Client: Which surface of the target does this binder cover?

Consultant: A mostly helical face of NinG, a recombination protein from Pseudomonas. The binder is a nanobody, numbered sequentially along its chain.

Client: Here are the starting sequences.

Target: MQGAGPGRTPGDQGVRKEKLKSRADHLKDAEKAVRDYRCNYELSIGSGCISCGQSQEEIRAAQDWTVGGAFDAGHFMGKGARPELRLTPSNIWLQCQACNSGSYMHARKGYTVSQGFRTGLIARIGLEAVEALEADHEPRKYTVEELKAITAEYRAKTRELKKGEAA

Nanobody: QVQLVESGGGLVQAGGSLRLSCAASGITSSLKFMGWYRQAPGKERELVAGIDSAIDIIYYADSVKGRFTISRDNAKNTVYLQMNSLKPEDTAVYYCAAARGRLSPYAYWGQGTQVTVSS

Computed backbone of the complex, before any changes:
Amino acid sequence: MQGAGPGRTPGDQGVRKEKLKSRADHLKDAEKAVRDYRCNYELSIGSGCISCGQSQEEIRAAQDWTVGGAFDAGHFMGKGARPELRLTPSNIWLQCQACNSGSYMHARKGYTVSQGFRTGLIARIGLEAVEALEADHEPRKYTVEELKAITAEYRAKTRELKKGEAA
Amino acid sequence: QVQLVESGGGLVQAGGSLRLSCAASGITSSLKFMGWYRQAPGKERELVAGIDSAIDIIYYADSVKGRFTISRDNAKNTVYLQMNSLKPEDTAVYYCAAARGRLSPYAYWGQGTQVTVSS
Repeated sequence: MQGAGPGRTPGDQGVRKEKLKSRADHLKDAEKAVRDYRCNYELSIGSGCISCGQSQEEIRAAQDWTVGGAFDAGHFMGKGARPELRLTPSNIWLQCQACNSGSYMHARKGYTVSQGFRTGLIARIGLEAVEALEADHEPRKYTVEELKAITAEYRAKTRELKKGEAA
Repeated sequence: QVQLVESGGGLVQAGGSLRLSCAASGITSSLKFMGWYRQAPGKERELVAGIDSAIDIIYYADSVKGRFTISRDNAKNTVYLQMNSLKPEDTAVYYCAAARGRLSPYAYWGQGTQVTVSS
């Protein structure tokens, strides 16, 4: 329930507001669902960090995994500059925590984390696919219903992946 | 155990069409890459078309772009290759493959199906 009328008075102290989830909140949920799937899938097939190339074993041996895990998923084309690719699975890849945070860490010799990302991606999907992704400017505007569907879809994919691992 | 069974090969005149099918059975939840490779006599096996369902990318060899279309029915764990405007150069044994990723060192392979295109 909204407050009484459009001109809610500052200092209306006893009234609580209940906020519905915004489209931005649903977008965050969908992004997290896609990122979780991409991370779990790449871990399940033995991929190393896309940016620095270190194996999962090397990363775990070198990092303090008690600080929220050794891995996360990162966007190749940043969501600020390229919001149309924010939920695109081929734009989201496994990174070690250090590379995902943007720090210079054992990135490929002579490269920044961003340059290492592109190099690793070319090795994974080929130059033509990387260039197609970079050139993809098709608008992607999702309704709240579409975002909810994406969230549910990728959560289900992650659950299915984890059933296969347990088996 | 994962098994792949191809069907749909045969003899066809140049300019004709064929549709290959590959049905996967077994536990396939981590096999997000499926595709078709071909091998002509005296040549190395080459990727013709592939689908990576983990990242929603489809690959085609340059020699088949615009003529071949790959598709996948996830409910049936089946991949199809529609081959149109066939040329004698397309003559080969076509193999279905399934793997964790395109560059995985290990893949499951079908037995192969012969495609022969006569002029």

Consultant: Every structure here is computed, and each change in binding reflects a model's rating of the predicted interface, not a measurement. Each variant builds on the working design, the best so far.

Client: What do S29N and A54Y do?

Consultant: The model finds this variant far less likely to bind and cannot place it reliably. The binder's Ser29 only grazes the target, while Ala54 sits against the target's Tyr41. A tyrosine may crowd that spot, though either substitution could be responsible.

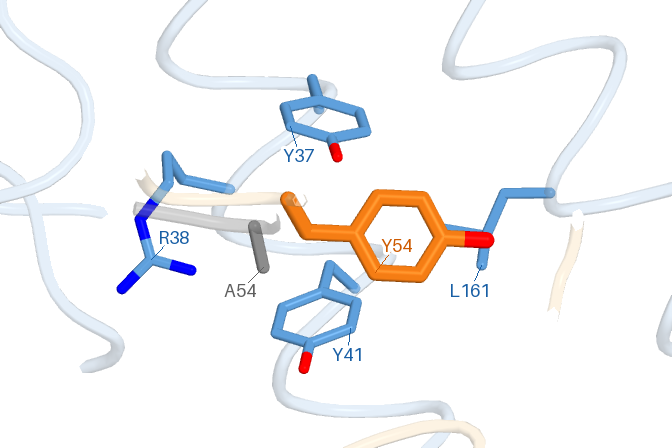
A54Y near the target's Tyr37, Arg38 and Tyr41, with the old side chain gray, the new orange and target residues blue. The close-ups each come from a single predicted structure, whose polar contacts are dashed; the text goes by what most predictions agree on, which may be fewer bonds.

Client: And S53T with L103Y?

Consultant: Binding becomes more likely, by the model, and this is now the working design. In CDR3, Leu103 only brushes the target's Ala123 and Arg124, whereas tyrosine rests on Ile125 and Gly126. Residue 53 skims the target's Lys157 either way. The ring plausibly adds buried surface, but the two effects aren't separated.

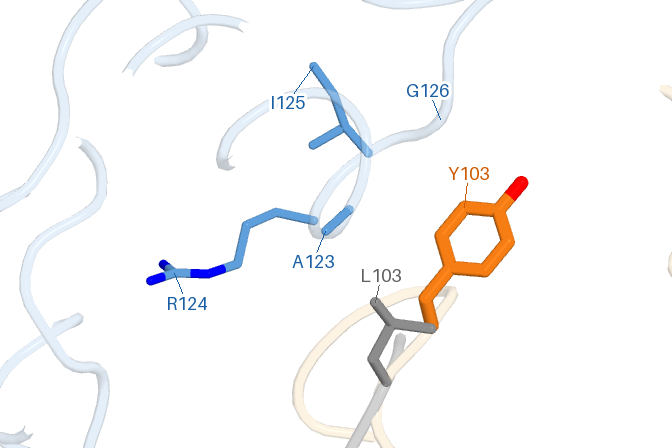
L103Y beside target residues Ala123 to Gly126.

Client: How about I55T and Y103R?

Consultant: Predicted binding is much less likely, with no dependable pose. Ile55 in CDR2 normally nestles among the target's Arg38, Pro89, Ser90 and Trp93, and Tyr103 covers Ile125. Both replacements are more polar, which may suit these patches poorly.

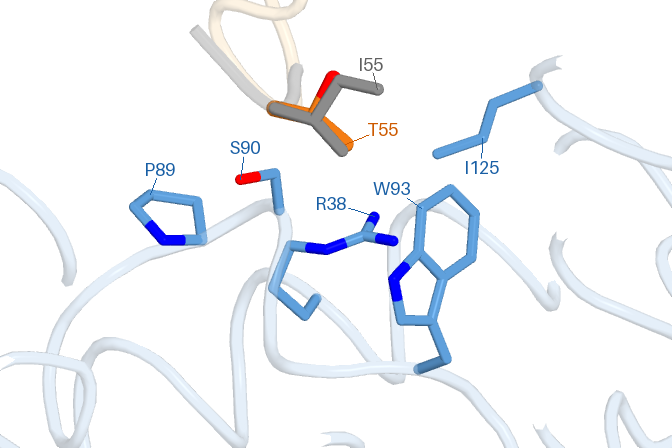
I55T with the target's Arg38, Pro89, Ser90 and Trp93.

Client: What about I57L alone?

Consultant: It is far less likely to bind, by the model. The side chain trades the target's Ser90 for Ile125. Despite new contacts elsewhere, the binder's Ser30, Tyr59 and Arg100 lose hydrogen bonds. Simply moving a branch point seems to shift the whole fit.

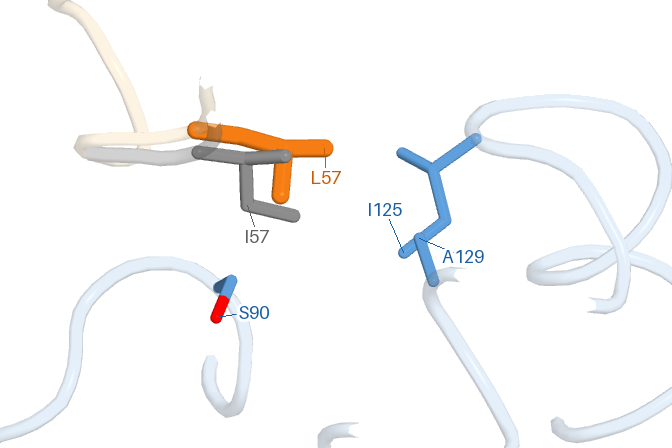
I57L near the target's Ser90 and Ile125.

Client: What happens with S29F and S30R in CDR1?

Consultant: The model rates the pair more likely to bind, so both join the working design. Where Ser29 made glancing contact, phenylalanine lies against the target's Leu161, Gly164 and Glu165; a helical glycine leaves room for a ring. Arg30 keeps serine's backbone hydrogen bond to the target's Tyr41, adds one to Ser44's backbone, and leans on Ser44 and Ile45. The binder's Asp56 also gains a hydrogen bond to Tyr154. Either substitution could contribute.

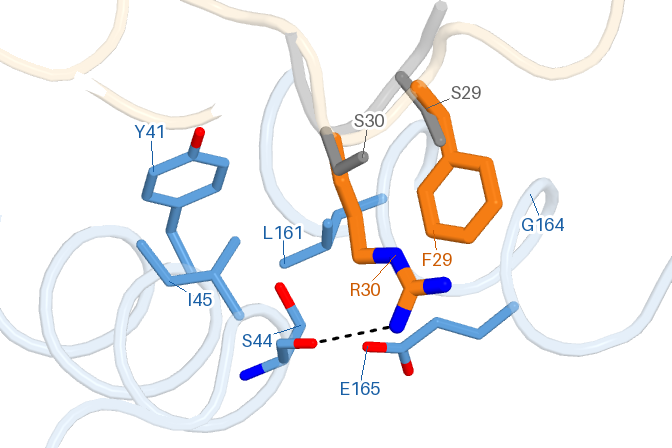
S29F and S30R with the target's Tyr41, Ser44, Ile45, Leu161 and Gly164.

Client: Then R30I with K32L?

Consultant: Binding looks far less likely in the model. Leu32 touches the target's Tyr41 as lysine did, but Ile30 gives up arginine's contacts and meets Gly164 instead. The binder's Thr53 and Tyr59 also lose hydrogen bonds, suggesting a disturbance beyond CDR1.

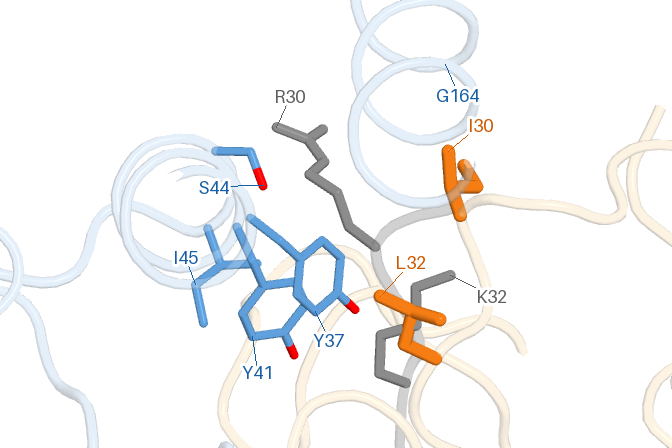
R30I and K32L near the target's Tyr41, Ser44 and Gly164.

Client: And R30L with T53S?

Consultant: That variant is less likely to bind, by the model. Leu30 leaves arginine's site for the target's Leu161 and Gly164. Ser53 lacks the backbone hydrogen bond to Lys157 that Thr53 makes in the working design, and the binder's Asp56 and Tyr59 lose theirs too.

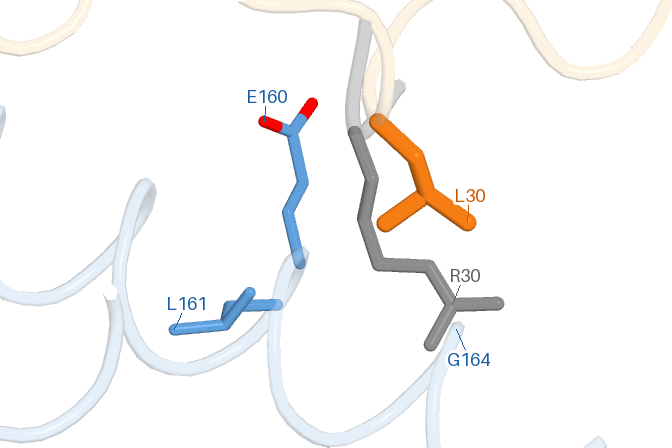
R30L near the target's Leu161 and Gly164, with the old binder laid onto the new pose.

Client: What does Y103T do by itself?

Consultant: It lowers the predicted likelihood of binding. Threonine abandons the target's Ile125 and Gly126 and just brushes Ala123 and Arg124, as leucine did. A new salt bridge from the binder's Arg30 to Glu165 doesn't compensate. This isolates tyrosine's value, which probably lies in its reach and broad ring.

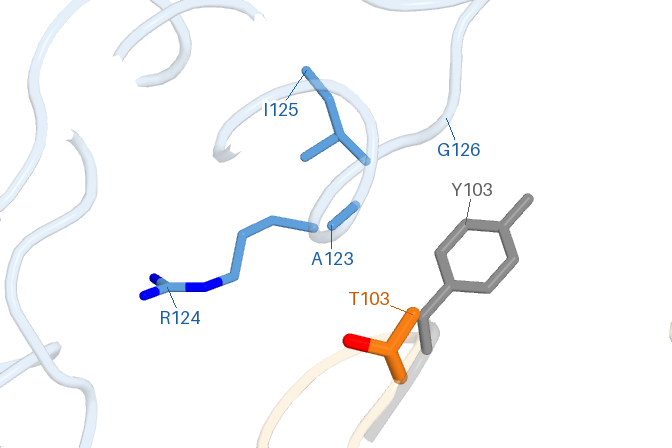
Y103T beside the target's Ala123, Arg124 and Ile125.

Client: How do R30F and Y59Q fare?

Consultant: The model makes them much less likely to bind. Phe30 retains only the backbone bond to the target's Tyr41, losing Ser44 and Ile45. Gln59 preserves tyrosine's hydrogen bond to the target's Ile125 backbone, but the binder's Ile57 leaves Ser90. Keeping those two bonds is apparently not enough.

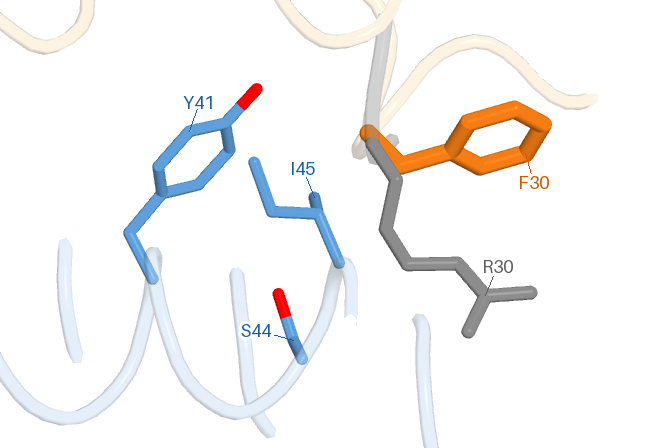
R30F with the target's Tyr41, Ser44 and Ile45.

Client: And K32L with I57R?

Consultant: Far less likely to bind, by the model, with no trustworthy pose. Lys32 had rested on the target's Tyr41, and Ile57 on Ser90. A long, charged arginine may fit poorly there, but Leu32's share is unknown.

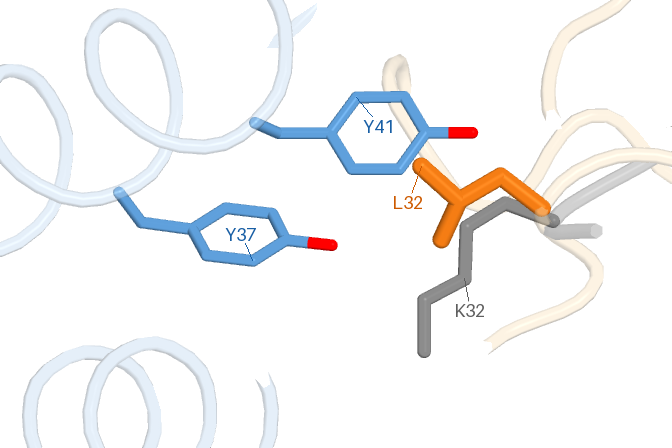
K32L near the target's Tyr37 and Tyr41, with the variant laid onto the earlier design's pose.

Client: What about F29W and Y59I?

Consultant: The modelled chance of binding drops sharply. Tryptophan stays on the target's Leu161 and Gly164 but swaps Glu165 for Glu160. Ile59, with no hydroxyl, loses the bond to Ile125 and has no lasting contact. The binder's Arg30 also stops packing on Ser44 and Ile45.

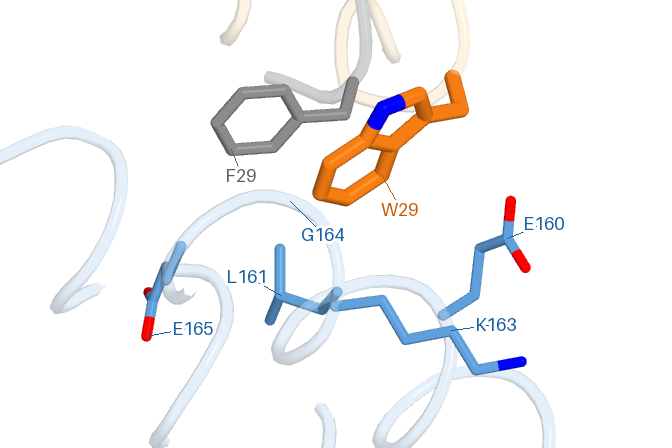
F29W among the target's Glu160, Leu161, Gly164 and Glu165.

Client: And Y59N with Y103F?

Consultant: This pair is much less likely to bind, the model says. Asn59, perhaps too short, misses the target's Ile125 backbone and only grazes Ala129. Phe103 keeps Ile125 but exchanges Gly126 for Arg124. With both changed, the hydroxyl of Tyr103 can't be judged alone.

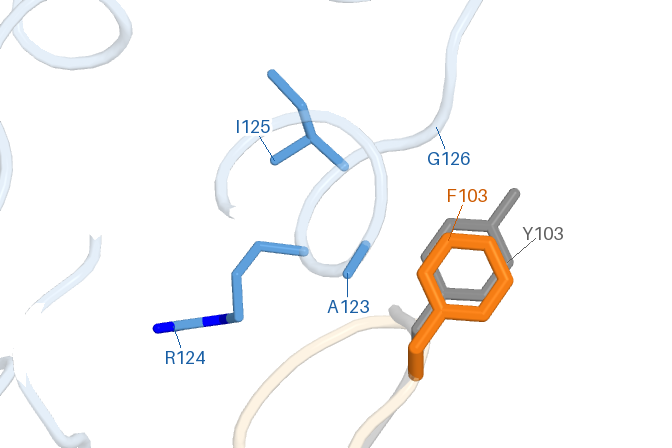
Y103F beside the target's Arg124, Ile125 and Gly126.

Client: What does K32H give?

Consultant: A variant less likely to bind, by the model. Histidine keeps lysine's contact with the target's Tyr41 and adds packing and a hydrogen bond with Tyr37. The contacts don't explain the decline.

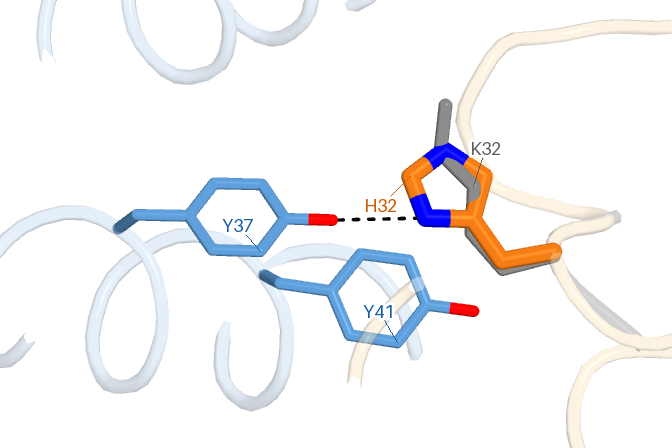
K32H with the target's Tyr37 and Tyr41.

Client: And R100P in CDR3?

Consultant: By the model it is more likely to bind, and it becomes the working design. Proline keeps the backbone hydrogen bond to the target's Tyr41 and the packing on Ile45, while dropping arginine's bond to the Ile45 backbone. No added contact explains the gain; proline may stiffen the loop in a suitable shape.

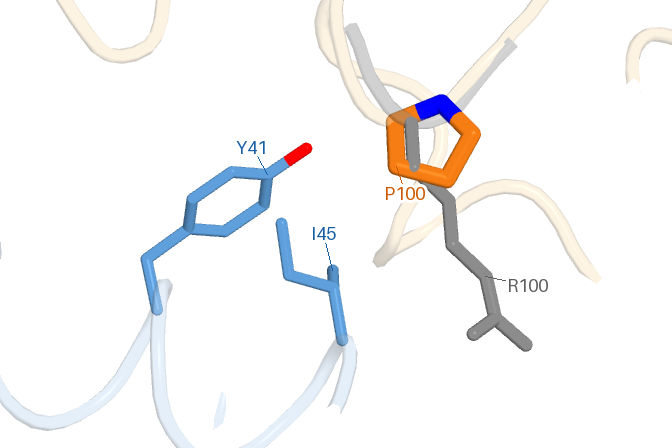
R100P with the target's Tyr41 and Ile45.

Client: How about R30L with P100L?

Consultant: Binding is predicted to be less likely. Both leucines keep the earlier packing and backbone bonds to the target's Tyr41. However, Leu30 cannot make arginine's bond to Ser44, and the binder's Lys32 loses a backbone bond to Tyr41. Lost proline rigidity might also matter.

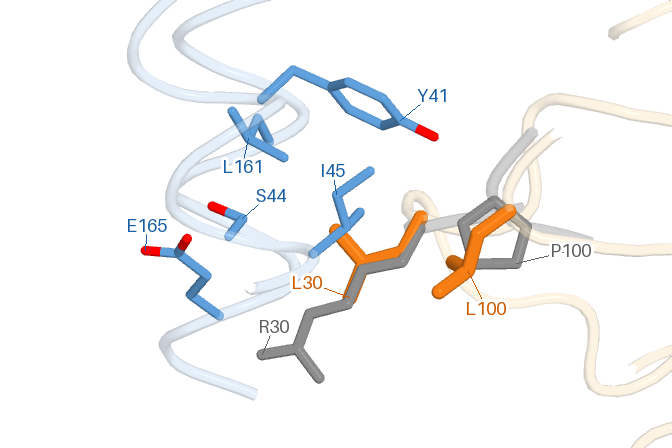
R30L and P100L near the target's Tyr41, Ser44 and Ile45.

Client: What about I57W?

Consultant: The model judges it far less likely to bind and finds no convincing pose. Tryptophan may be too bulky for isoleucine's place against the target's Ser90. Since leucine also does badly, shape probably matters as well as size.

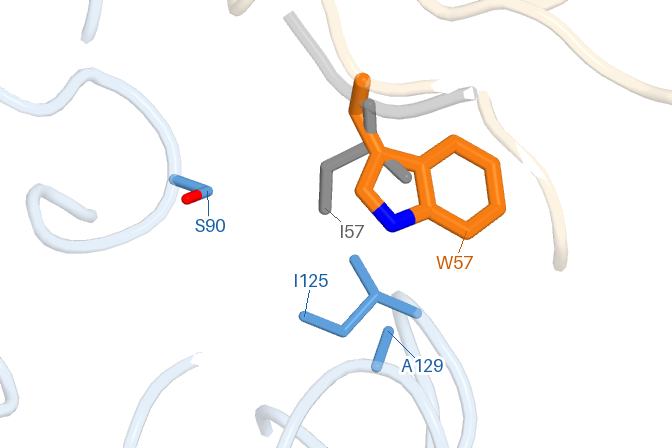
I57W near the target's Ser90 and Ile125, with the variant laid onto the earlier design's pose.

Client: And F29V with A54Y?

Consultant: Much less likely to bind, by the model, and its position is uncertain. Valine removes the ring covering the target's Leu161 and Gly164, while tyrosine adds bulk beside Tyr41. Both variants containing Tyr54 lack a reliable pose, which suggests crowding without isolating it.

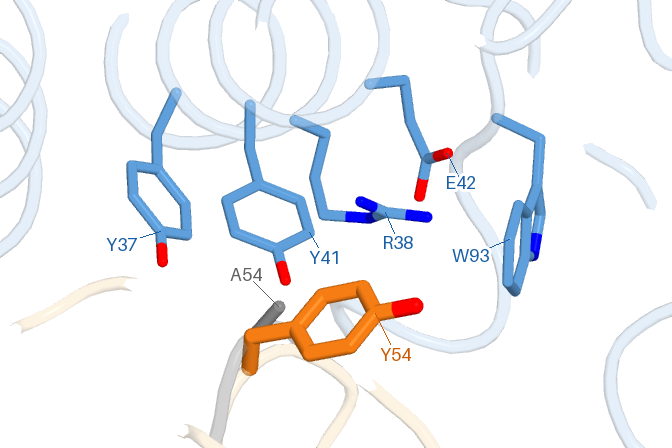
A54Y near the target's Arg38, Tyr41 and Trp93.

Client: What do L31G and Y103D do?

Consultant: They leave the nanobody far less likely to bind in the model. Asp103 merely grazes the target's Ala123 and Arg124, surrendering tyrosine's hold on Ile125 and Gly126. Leu31 only skimmed Tyr41, yet glycine may loosen CDR1: the binder's Phe29 and Arg30 both lose contacts.

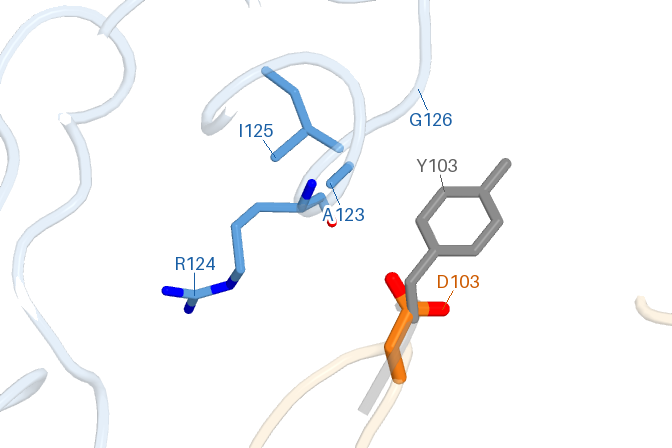
Y103D beside the target's Ala123, Arg124 and Ile125.

Client: Which design is best overall?

Consultant: The one carrying S29F, S30R, S53T, R100P and L103Y. The model places it confidently and finds it far more likely to bind than the start.

Its sequence: QVQLVESGGGLVQAGGSLRLSCAASGITFRLKFMGWYRQAPGKERELVAGIDTAIDIIYYADSVKGRFTISRDNAKNTVYLQMNSLKPEDTAVYYCAAAPGRYSPYAYWGQGTQVTVSS

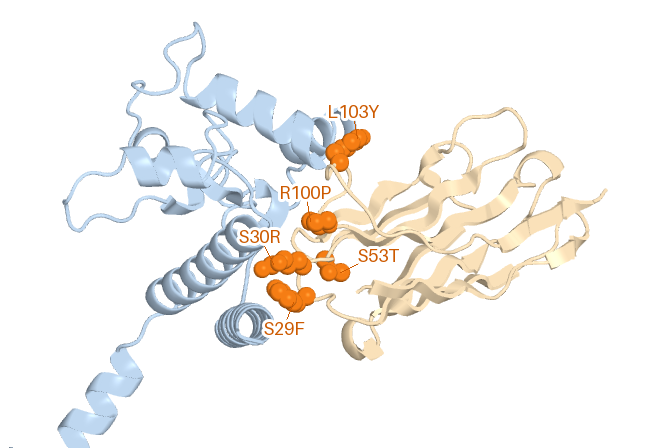
The final complex, with the target pale blue, the binder pale orange and side chains that differ from the start as orange spheres.

Client: So what does this target want from a binder?

Consultant: The predictions favor surrounding the target's Tyr41 with backbone hydrogen bonds from the binder's Arg30, Lys32 and Pro100, with a small Ala54 alongside. Position 30 suits a long hydrogen-bond donor reaching Ser44, and position 100 a rigid proline against Ile45. Rings suit two flanking patches: Phe29 on the target's Leu161 and Gly164, and Tyr103 on Ile125 and Gly126.

In CDR2, they favor keeping Ile55 against the target's Pro89 and Trp93, Ile57 against Ser90, and the hydrogen bonds of Thr53, Asp56 and Tyr59 to Lys157, Tyr154 and Ile125, respectively. They argue against replacing Ile57 or shrinking Tyr103. Less certainly, because those substitutions come in pairs, they disfavor bulk at 54, hydrophobic residues at 30 and replacing Tyr59.